The target is the ChsH2 rubredoxin-like zinc ribbon domain-containing protein from a Thorarchaeota archaeon.

Target sequence: MSNIRIKASKCQECDKVIVPPRDLCPYCRHKSTGTNLIELRNEGEVLSFTELHKPPEGFNSPLKMALVKLEYDAVVLCLGAEDFNSQVEIGSLVNLTYDSEGRVRFSLE

Starting nanobody binder, numbered sequentially along the chain: QVKLEESGGGLVQAGGSLRLSCAASERIDSALLMAWFRQAPGAEREFVAVIIPIFDATYYADSVKGRFTISRDNAKVTVYLQMNNLKREDTAVYFCAVALPGYGFVDPEEYDYWGQGTQVTVSS

This is the structural model for those sequences.
Amino acid sequence: MSNIRIKASKCQECDKVIVPPRDLCPYCRHKSTGTNLIELRNEGEVLSFTELHKPPEGFNSPLKMALVKLEYDAVVLCLGAEDFNSQVEIGSLVNLTYDSEGRVRFSLE
Amino acid sequence: QVKLEESGGGLVQAGGSLRLSCAASERIDSALLMAWFRQAPGAEREFVAVIIPIFDATYYADSVKGRFTISRDNAKVTVYLQMNNLKREDTAVYFCAVALPGYGFVDPEEYDYWGQGTQVTVSS
């Protein structure tokens, strides 16, 4: 069981949900009166997945990356958990966590 | 250390078009995020567009969606912003930025490398 929540903000004008949270909506700034802080469940669905076998310096090889859809259609670009070695496919259900550097990571449920 | 240099800004009449370029000092890895931000006088930098090359995914601020297009060249050293149907509210300094993955992509604080900016001025 995970009590981890994903911090987000919701725009008061366009209702878009932004991760990580931000005081002003980056999509409709000139119309926005602000954003509300909310917390999302850390459960999501994989929209796209790939592995980089020659990742940038500072990342372990292979680097697993995914676009993950959370509740309210929020989309997060996240990395595979450091010990993640399972296969995922589009539609896989995953849980998100924060690593020690504050990056968002995914793993299978 | 990546260095970024924007070009292509200038004065244009409302309804006109401009194409901004951002040249990187070295090839930008497909795992990195590339974005455009803009800043009007007295305002904070605001998100304009991002490209996530590894997934061929792009995201746009609502204020520019349908008018602006972000892209990059096959050599992975230049990012472009095609700006069509320009409006007075598009007047700003435009900044190119690059980020490592694992954070968000719409906040300036999430970007590690920045260009110096190029001025875009849209006249009545």

All structures and binding changes described here are computed predictions rather than experimental observations.

## Trial 1

What does Phe55→Trp + Tyr103→Phe do to the starting binder, our first template?

The predicted effect is negative. In CDR2, Phe55 lies against target Ser48, Phe49, Thr50, Met65, Ala66, Leu67 and Leu77, where tryptophan may be too bulky. In CDR3, phenylalanine lacks the hydroxyl of Tyr103, which hydrogen-bonds to the backbone of target Glu101. The variant cannot be placed reliably, so both explanations are tentative.

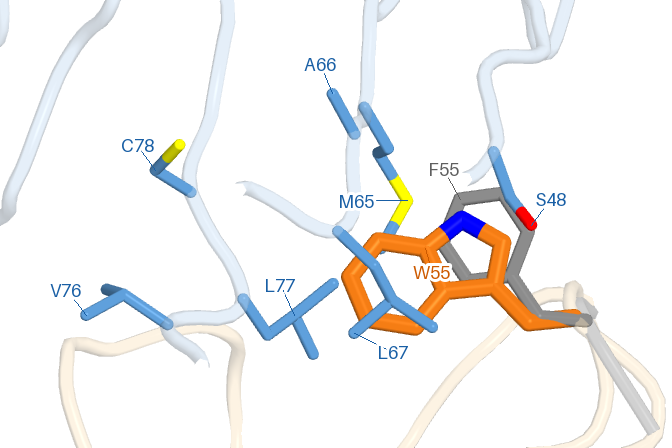
Phe55→Trp, overlaid on the template's pose near target Met65, Leu67 and Leu77, with the old side chain gray, the new one orange and target residues blue. These views use one predicted model apiece and draw its polar contacts as dashes; some don't hold up in repeat predictions, and the text doesn't count them.

## Trial 2

How does the binder respond to Tyr103→Gln + Pro108→Glu, both in CDR3?

It ranks lower, and its position on the target becomes uncertain. Glutamine removes the ring that rests on target Gly102 and Arg103. Binder Pro108 has no lasting contact, but replacing a proline could loosen the loop.

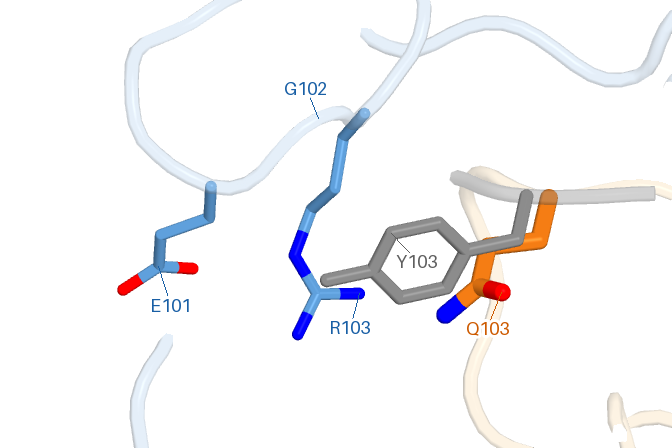
Tyr103→Gln beside target Glu101, Gly102 and Arg103.

## Trial 3

What happens with Phe105→Arg + Asp107→Leu in CDR3?

The pair is predicted to weaken binding, and no dependable pose emerges. Leucine cannot keep the salt bridge from binder Asp107 to target Arg22. Phe105 only grazes target Tyr27, but arginine there adds positive charge just as the loop loses an acid, probably a poor match for a target arginine.

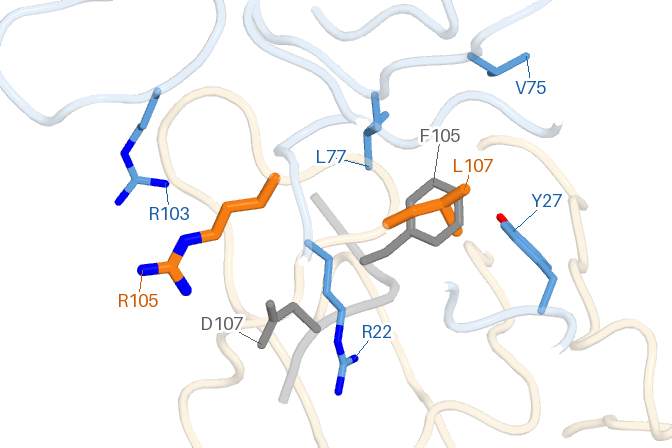
Phe105→Arg + Asp107→Leu, overlaid on the template's pose near target Arg22, Tyr27 and Val75.

## Trial 4

Suppose two rings give way to aliphatic side chains: how does Phe55→Met + Phe105→Ile fare?

It ranks higher and becomes the template. Met55 keeps much of the old footprint, touching target Ser48, Thr50, Met65, Ala66 and Leu77. Ile105 trades a glancing contact with target Tyr27 for packing against target Leu67 and Val75, nonpolar strand residues that plausibly suit it.

The binder also shifts. Its Asp29 and Ala31 leave target Pro56, while its Leu32 reaches target Met65 and its Ala43 and Glu44 meet target Arg29 and Leu24, respectively. Neither mutation can be credited alone.

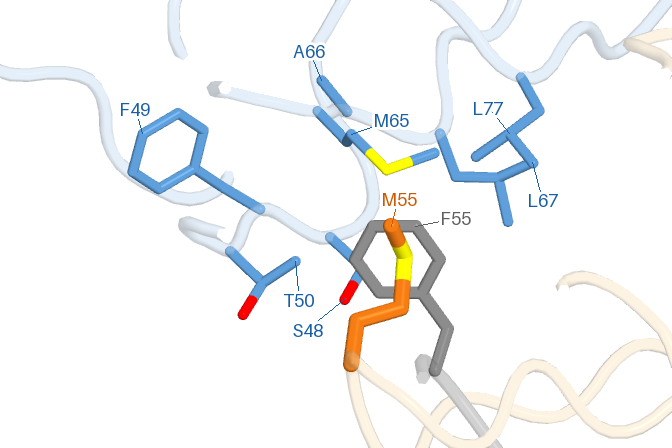
Phe55→Met among target Ser48, Thr50, Met65, Ala66 and Leu77.

## Trial 5

What follows from Pro101→Tyr + Tyr103→Phe in CDR3?

The predicted effect is strongly positive, and both mutations enter the template. Pro101 has no persistent contact in the shifted pose, and Tyr101 only brushes target Glu57 and Phe59. Tyr103 lies against target Pro20, Val76, Leu77 and Val104, with a backbone hydrogen bond to Leu77. Phe103 instead settles on target Met65, Leu77 and Leu79, a nonpolar patch suited to a bare ring.

Removing the proline may let the loop rearrange, though the contacts do not show which mutation matters more.

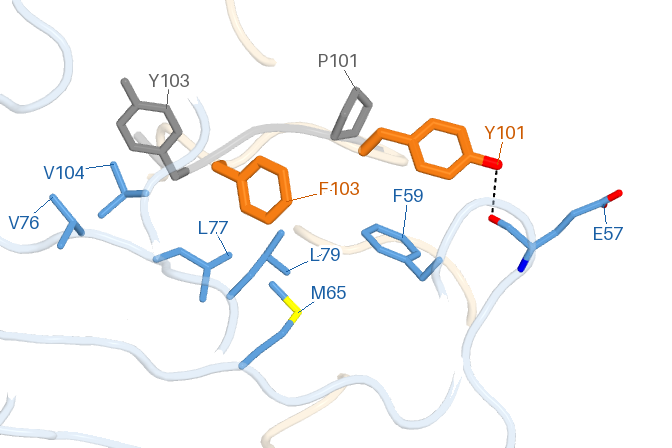
Pro101→Tyr + Tyr103→Phe with target Glu57, Phe59, Met65, Leu77 and Leu79.

## Trial 6

Where does Ile105→Leu + Asp107→Gln leave the design?

It ranks far lower. Leu105 keeps target Leu67 but exchanges Val75 for Leu77. Gln107 touches target Ile18, Pro20 and Arg22 and hydrogen-bonds to the Pro20 backbone, but lacks aspartate's salt bridge to Arg22. The added contacts apparently do not make up for the lost charge pair, the altered shape at binder position 105, or both.

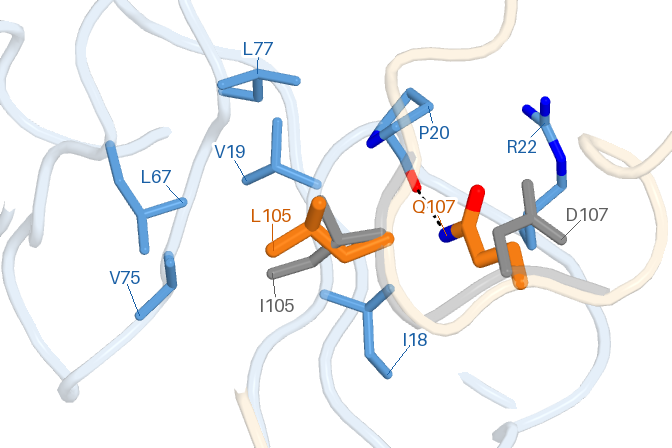
Ile105→Leu + Asp107→Gln with target Pro20, Arg22, Leu67 and Val75.

## Trial 7

And what of Gly104→Glu + Ile105→Leu?

This combination is predicted to weaken binding greatly. Gly104 skims target Val19 and Pro20, whereas Glu104 rests on Pro20 and forms a salt bridge with target Arg22. However, binder Glu110 loses its own bridge to that arginine, so one acid seems merely to displace another. Leu105 leaves target Leu67 and Val75 for Leu77, and framework Phe47 of the binder loses target Pro26.

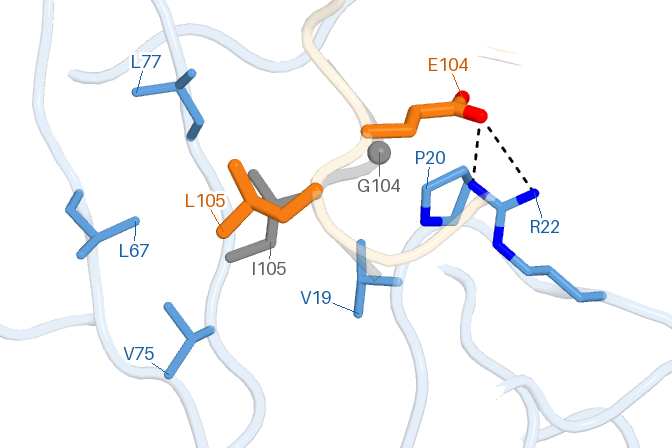
Gly104→Glu + Ile105→Leu with target Pro20, Arg22, Leu67, Val75 and Leu77.

## Trial 8

What is the effect of shortening two side chains with Leu33→Val + Ile105→Gly?

The predicted effect is strongly negative, with no reliable placement of the binder. Leu33, in CDR1, makes only slight contact with target Leu77. The likelier cost is at binder position 105, where glycine removes the whole side chain that covers target Leu67 and Val75.

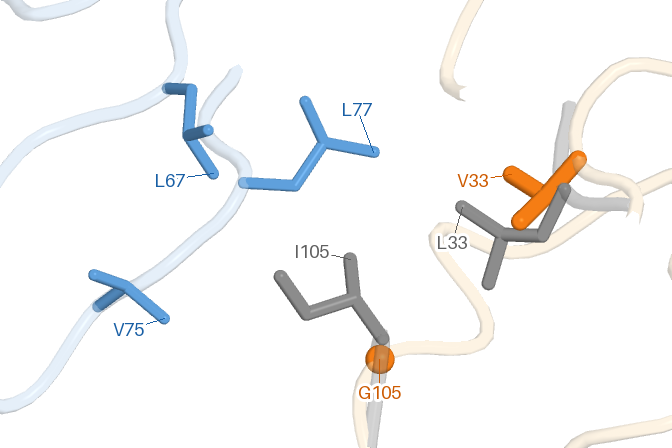
Leu33→Val + Ile105→Gly, overlaid on the template's pose by target Leu67, Val75 and Leu77.

## Trial 9

How does Met55→Ser + Gly102→Leu compare with the template?

It ranks much lower, and the pose is unresolved. Serine is probably too short and polar to replace methionine against target Met65, Ala66 and Leu77. Binder Gly102 just reaches target Leu77, and a side chain there could restrict the bend of CDR3.

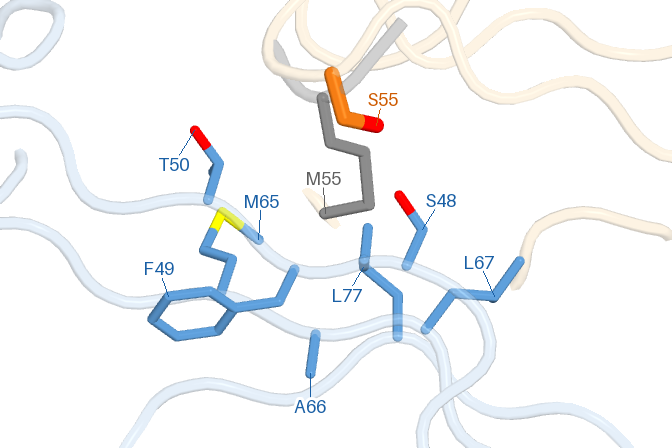
Met55→Ser, overlaid on the template's pose among target Thr50, Met65, Ala66 and Leu77.

## Trial 10

What comes of Leu33→Ser in CDR1 + Tyr59→His in CDR2?

Binding is predicted to weaken sharply, and the contacts do little to explain it. Ser33 still grazes target Leu77, and His59 touches target Val75 as tyrosine does. Binder Met55 even gains contacts, although binder Glu44 loses target Lys31. The smaller, more polar replacements may bury less nonpolar surface or support the loops less well.

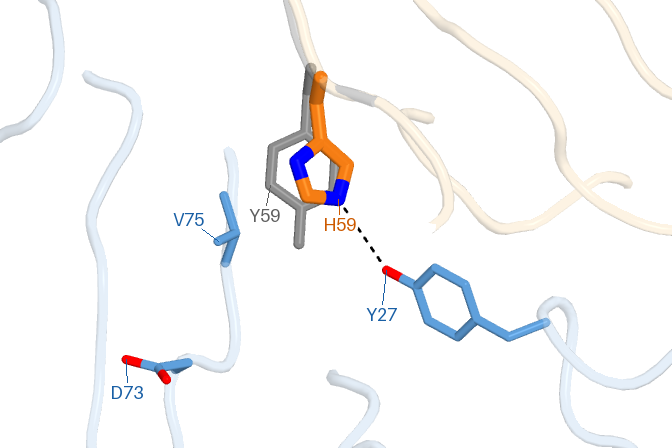
Tyr59→His near target Tyr27, Asp73 and Val75.

## Trial 11

How does CDR3 take Ile105→Val + Glu109→Tyr?

The variant ranks far lower. Val105 keeps target Leu67 and Val75 and adds a backbone hydrogen bond to Val75. Glu109 touches target Arg22, and Tyr109 extends that contact to Leu24, Cys25 and Pro26. But the pose shifts: binder Leu32 leaves target Met65, and binder Ala43 and Glu44 lose contacts with target Arg29. Local gains seem to be paid for elsewhere.

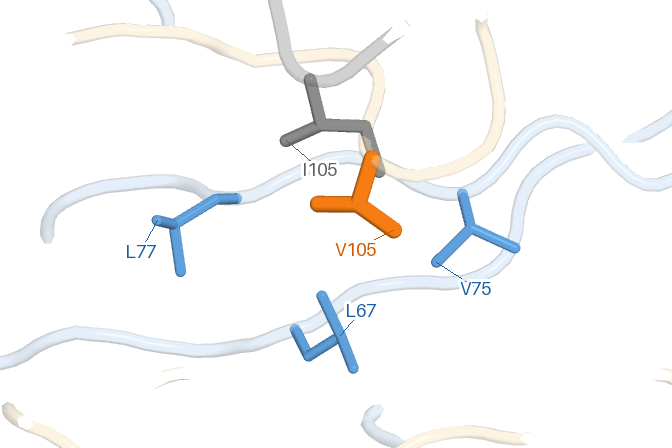
Ile105→Val beside target Leu67, Val75 and Leu77.

## Trial 12

What does Tyr59→Val + Gly102→Leu bring?

It brings a large negative predicted effect. Val59 only skims target Leu67 and Val75, where tyrosine sits firmly on Val75. Leu102 makes no more contact with target Leu77 than glycine does, while its neighbor Phe103 moves from target Met65 and Leu77 to Val19 and Val76. A side chain at binder position 102 may be reshaping the loop.

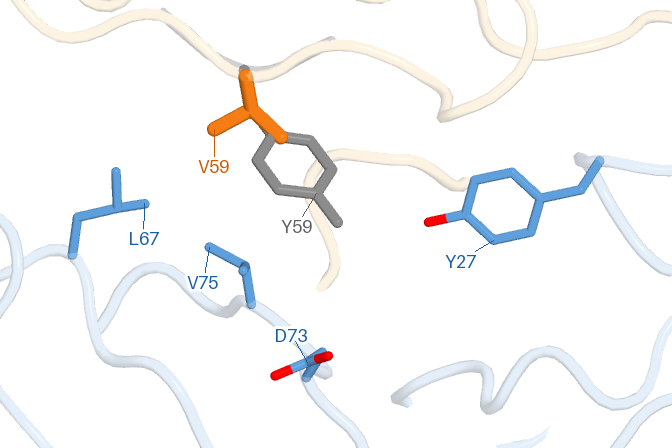
Tyr59→Val near target Tyr27, Leu67, Asp73 and Val75.

## Trial 13

What happens when the template takes Ile52→Leu + Phe103→Tyr?

The pair is predicted to strengthen binding and is carried forward. In CDR2, binder Leu52 touches target Leu77, where isoleucine touches Leu67. The restored Tyr103 leaves the patch around target Met65 and Leu79 for target Val19, Pro20 and Val104, and forms a backbone hydrogen bond with Leu77.

Binder Tyr101 now engages target Leu77, Leu79 and Arg103, although binder Val106 loses target Pro26. The two tyrosines appear to share the surface productively, but Leu52 may also contribute.

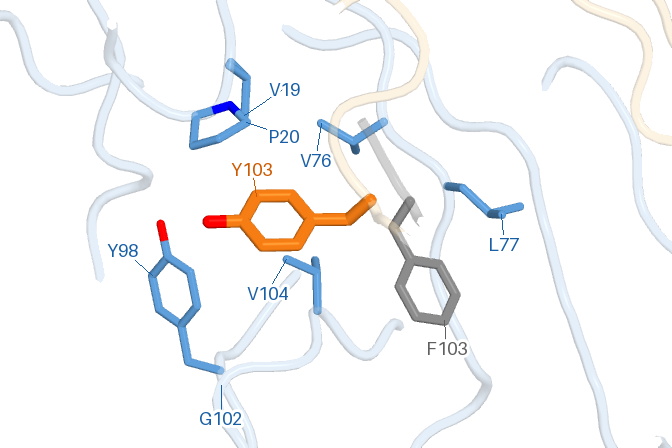
Phe103→Tyr with target Val19, Pro20, Leu77 and Val104.

## Trial 14

How much difference does Asp56→Gly + Glu110→Asp make?

The design ranks much lower. Binder position 56, in CDR2, has no consistent contact before or after, and Asp110 in CDR3 keeps the salt bridge to target Arg22. Elsewhere, binder Tyr101 loses target Arg103 and binder Asp107 loses target Pro20. The shorter acid may tug the loop out of place, but these changes only partly explain so large a drop.

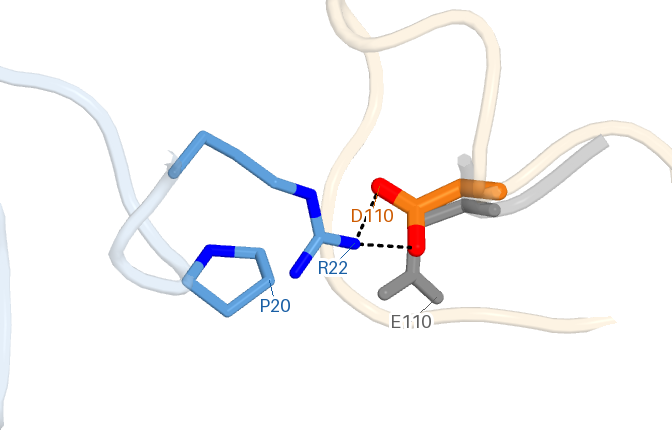
Glu110→Asp beside target Pro20 and Arg22.

## Trial 15

What results from lengthening two side chains with Ala57→Gln + Gly104→Met?

The predicted effect is strongly negative, and the binder has no well-defined pose. Ala57 in CDR2 lightly touches target Ser48, and Gly104 in CDR3 skims target Val19 and Pro20. Larger residues may crowd these spots, or the loop may need glycine's flexibility at 104, which would also fit the glutamate in trial 7.

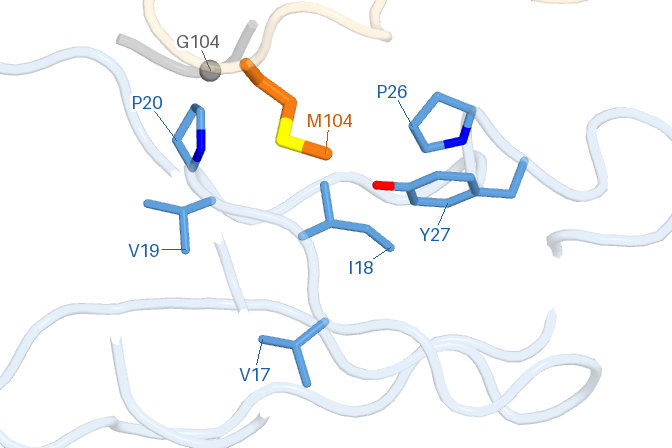
Gly104→Met near target Val19, Pro20, Pro26 and Tyr27.

## Trial 16

What about Ala99→Gly + Glu110→Asp, toward the two ends of CDR3?

This pair is predicted to weaken binding considerably. Neither residue at binder position 99 holds a target contact, and Asp110 again pairs with target Arg22. Binder Tyr101 loses target Leu77, and binder Asp107 again loses target Pro20. The repeated pattern casts suspicion on the shorter acid, although both of its trials also introduce a glycine that could loosen a loop.

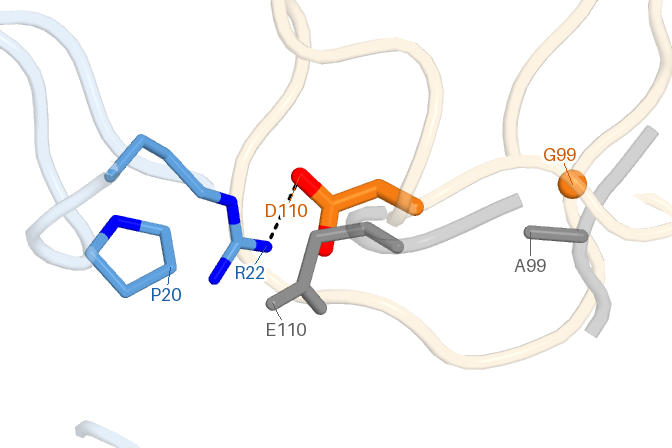
Ala99→Gly + Glu110→Asp with target Pro20 and Arg22.

## Trial 17

Where does Tyr103→Arg + Glu109→Gly rank?

It ranks lower than the template. Arg103 of the binder keeps target Pro20 and the backbone bond to target Leu77, and adds a hydrogen bond to the backbone of target Gly102. It gives up target Val19 and Val104, which probably suit a ring better. Gly109 loses the salt bridge that Glu109 makes with target Arg22 in this template, so either mutation could be responsible.

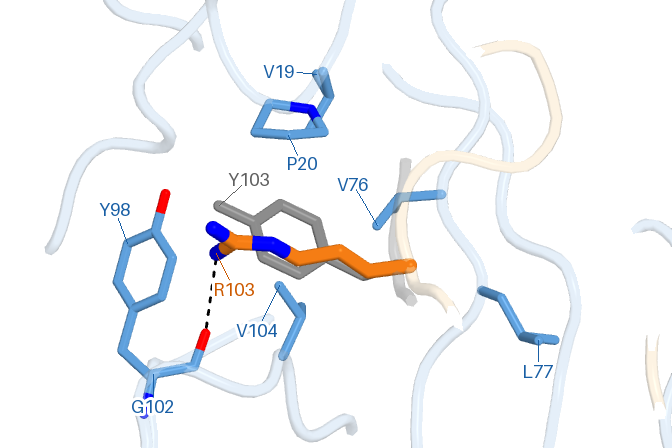
Tyr103→Arg among target Val19, Pro20, Leu77, Gly102 and Val104.

## Trial 18

What does the model make of Tyr101→Ala + Asp107→Asn?

It predicts much weaker binding. Binder Tyr101 lies against target Phe59, Leu77, Leu79 and Arg103 and hydrogen-bonds to the Leu77 backbone, and alanine keeps none of this. Asn107 hydrogen-bonds to the backbone of target Pro20 but, being neutral, cannot form a salt bridge with target Arg22. Binder Glu110 loses its bridge too. Aromatic packing and charge pairing disappear together, and both losses may count.

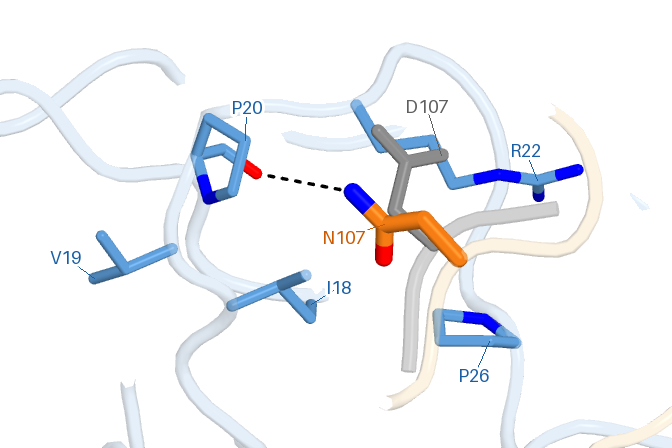
Asp107→Asn beside target Pro20 and Arg22.

## Trial 19

How does Gly102→Arg + Tyr103→Phe turn out?

The predicted effect is strongly negative, and the pose cannot be pinned down. Arginine puts bulk and charge where binder Gly102 grazes the nonpolar target Leu77. Phenylalanine may disturb the seat of Tyr103 on target Val19, Pro20 and Val104, but it belongs to an earlier template, which makes the arginine the likelier problem.

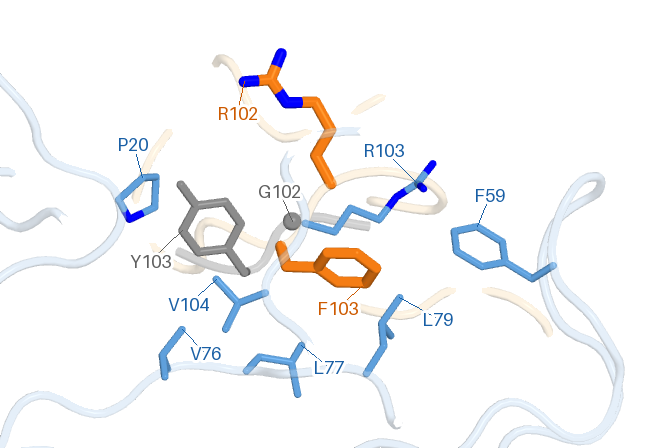
Gly102→Arg + Tyr103→Phe near target Pro20, Leu77, Leu79 and Val104.

## What this target wants

The best design overall is the template from trial 13, carrying Ile52→Leu + Phe55→Met + Pro101→Tyr + Phe105→Ile. It ranks far higher than the starting binder, and its interface is predicted with confidence.

Final binder sequence: QVKLEESGGGLVQAGGSLRLSCAASERIDSALLMAWFRQAPGAEREFVAVILPIMDATYYADSVKGRFTISRDNAKVTVYLQMNNLKREDTAVYFCAVALYGYGIVDPEEYDYWGQGTQVTVSS

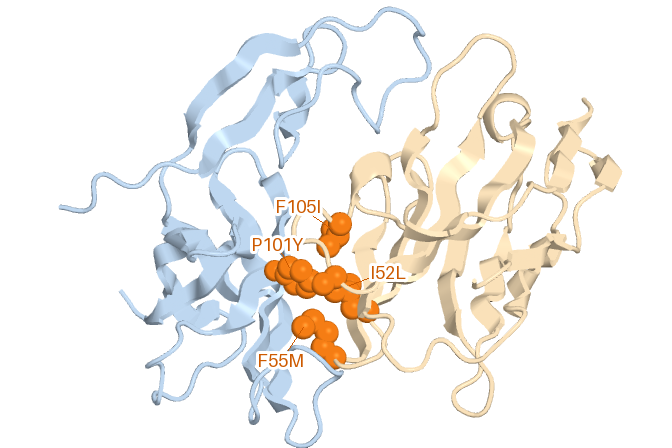
The whole final complex, with the target pale blue, the binder pale orange and side chains that differ from the start as orange spheres.

Mutations were always tried in pairs, so preferences at single positions are inferences. The predictions favor nonpolar coverage of the target's strands around Met65, Leu67, Val75, Leu77 and Leu79. On the binder, that means leucine at 52, flexible methionine at 55, tyrosine at 59 and isoleucine at 105. They also favor tyrosines at binder positions 101 and 103, which combine ring packing with hydrogen bonds to the backbone of target Leu77.

Around target Arg22, the predictions favor the binder's acidic cluster of Asp107, Glu109 and Glu110. The binder's framework contributes as well, with Phe47 against target Pro26 and Asp62 paired with target Lys16.

The predictions disfavor adding side chains at binder Gly102 or Gly104, neutralizing Asp107, shortening Glu110, and shrinking Leu33, Tyr59 or Tyr101. They also disfavor tryptophan or serine at binder position 55, and even close relatives of Ile105. An extra local contact is no sure gain, since it often comes with the loss of others.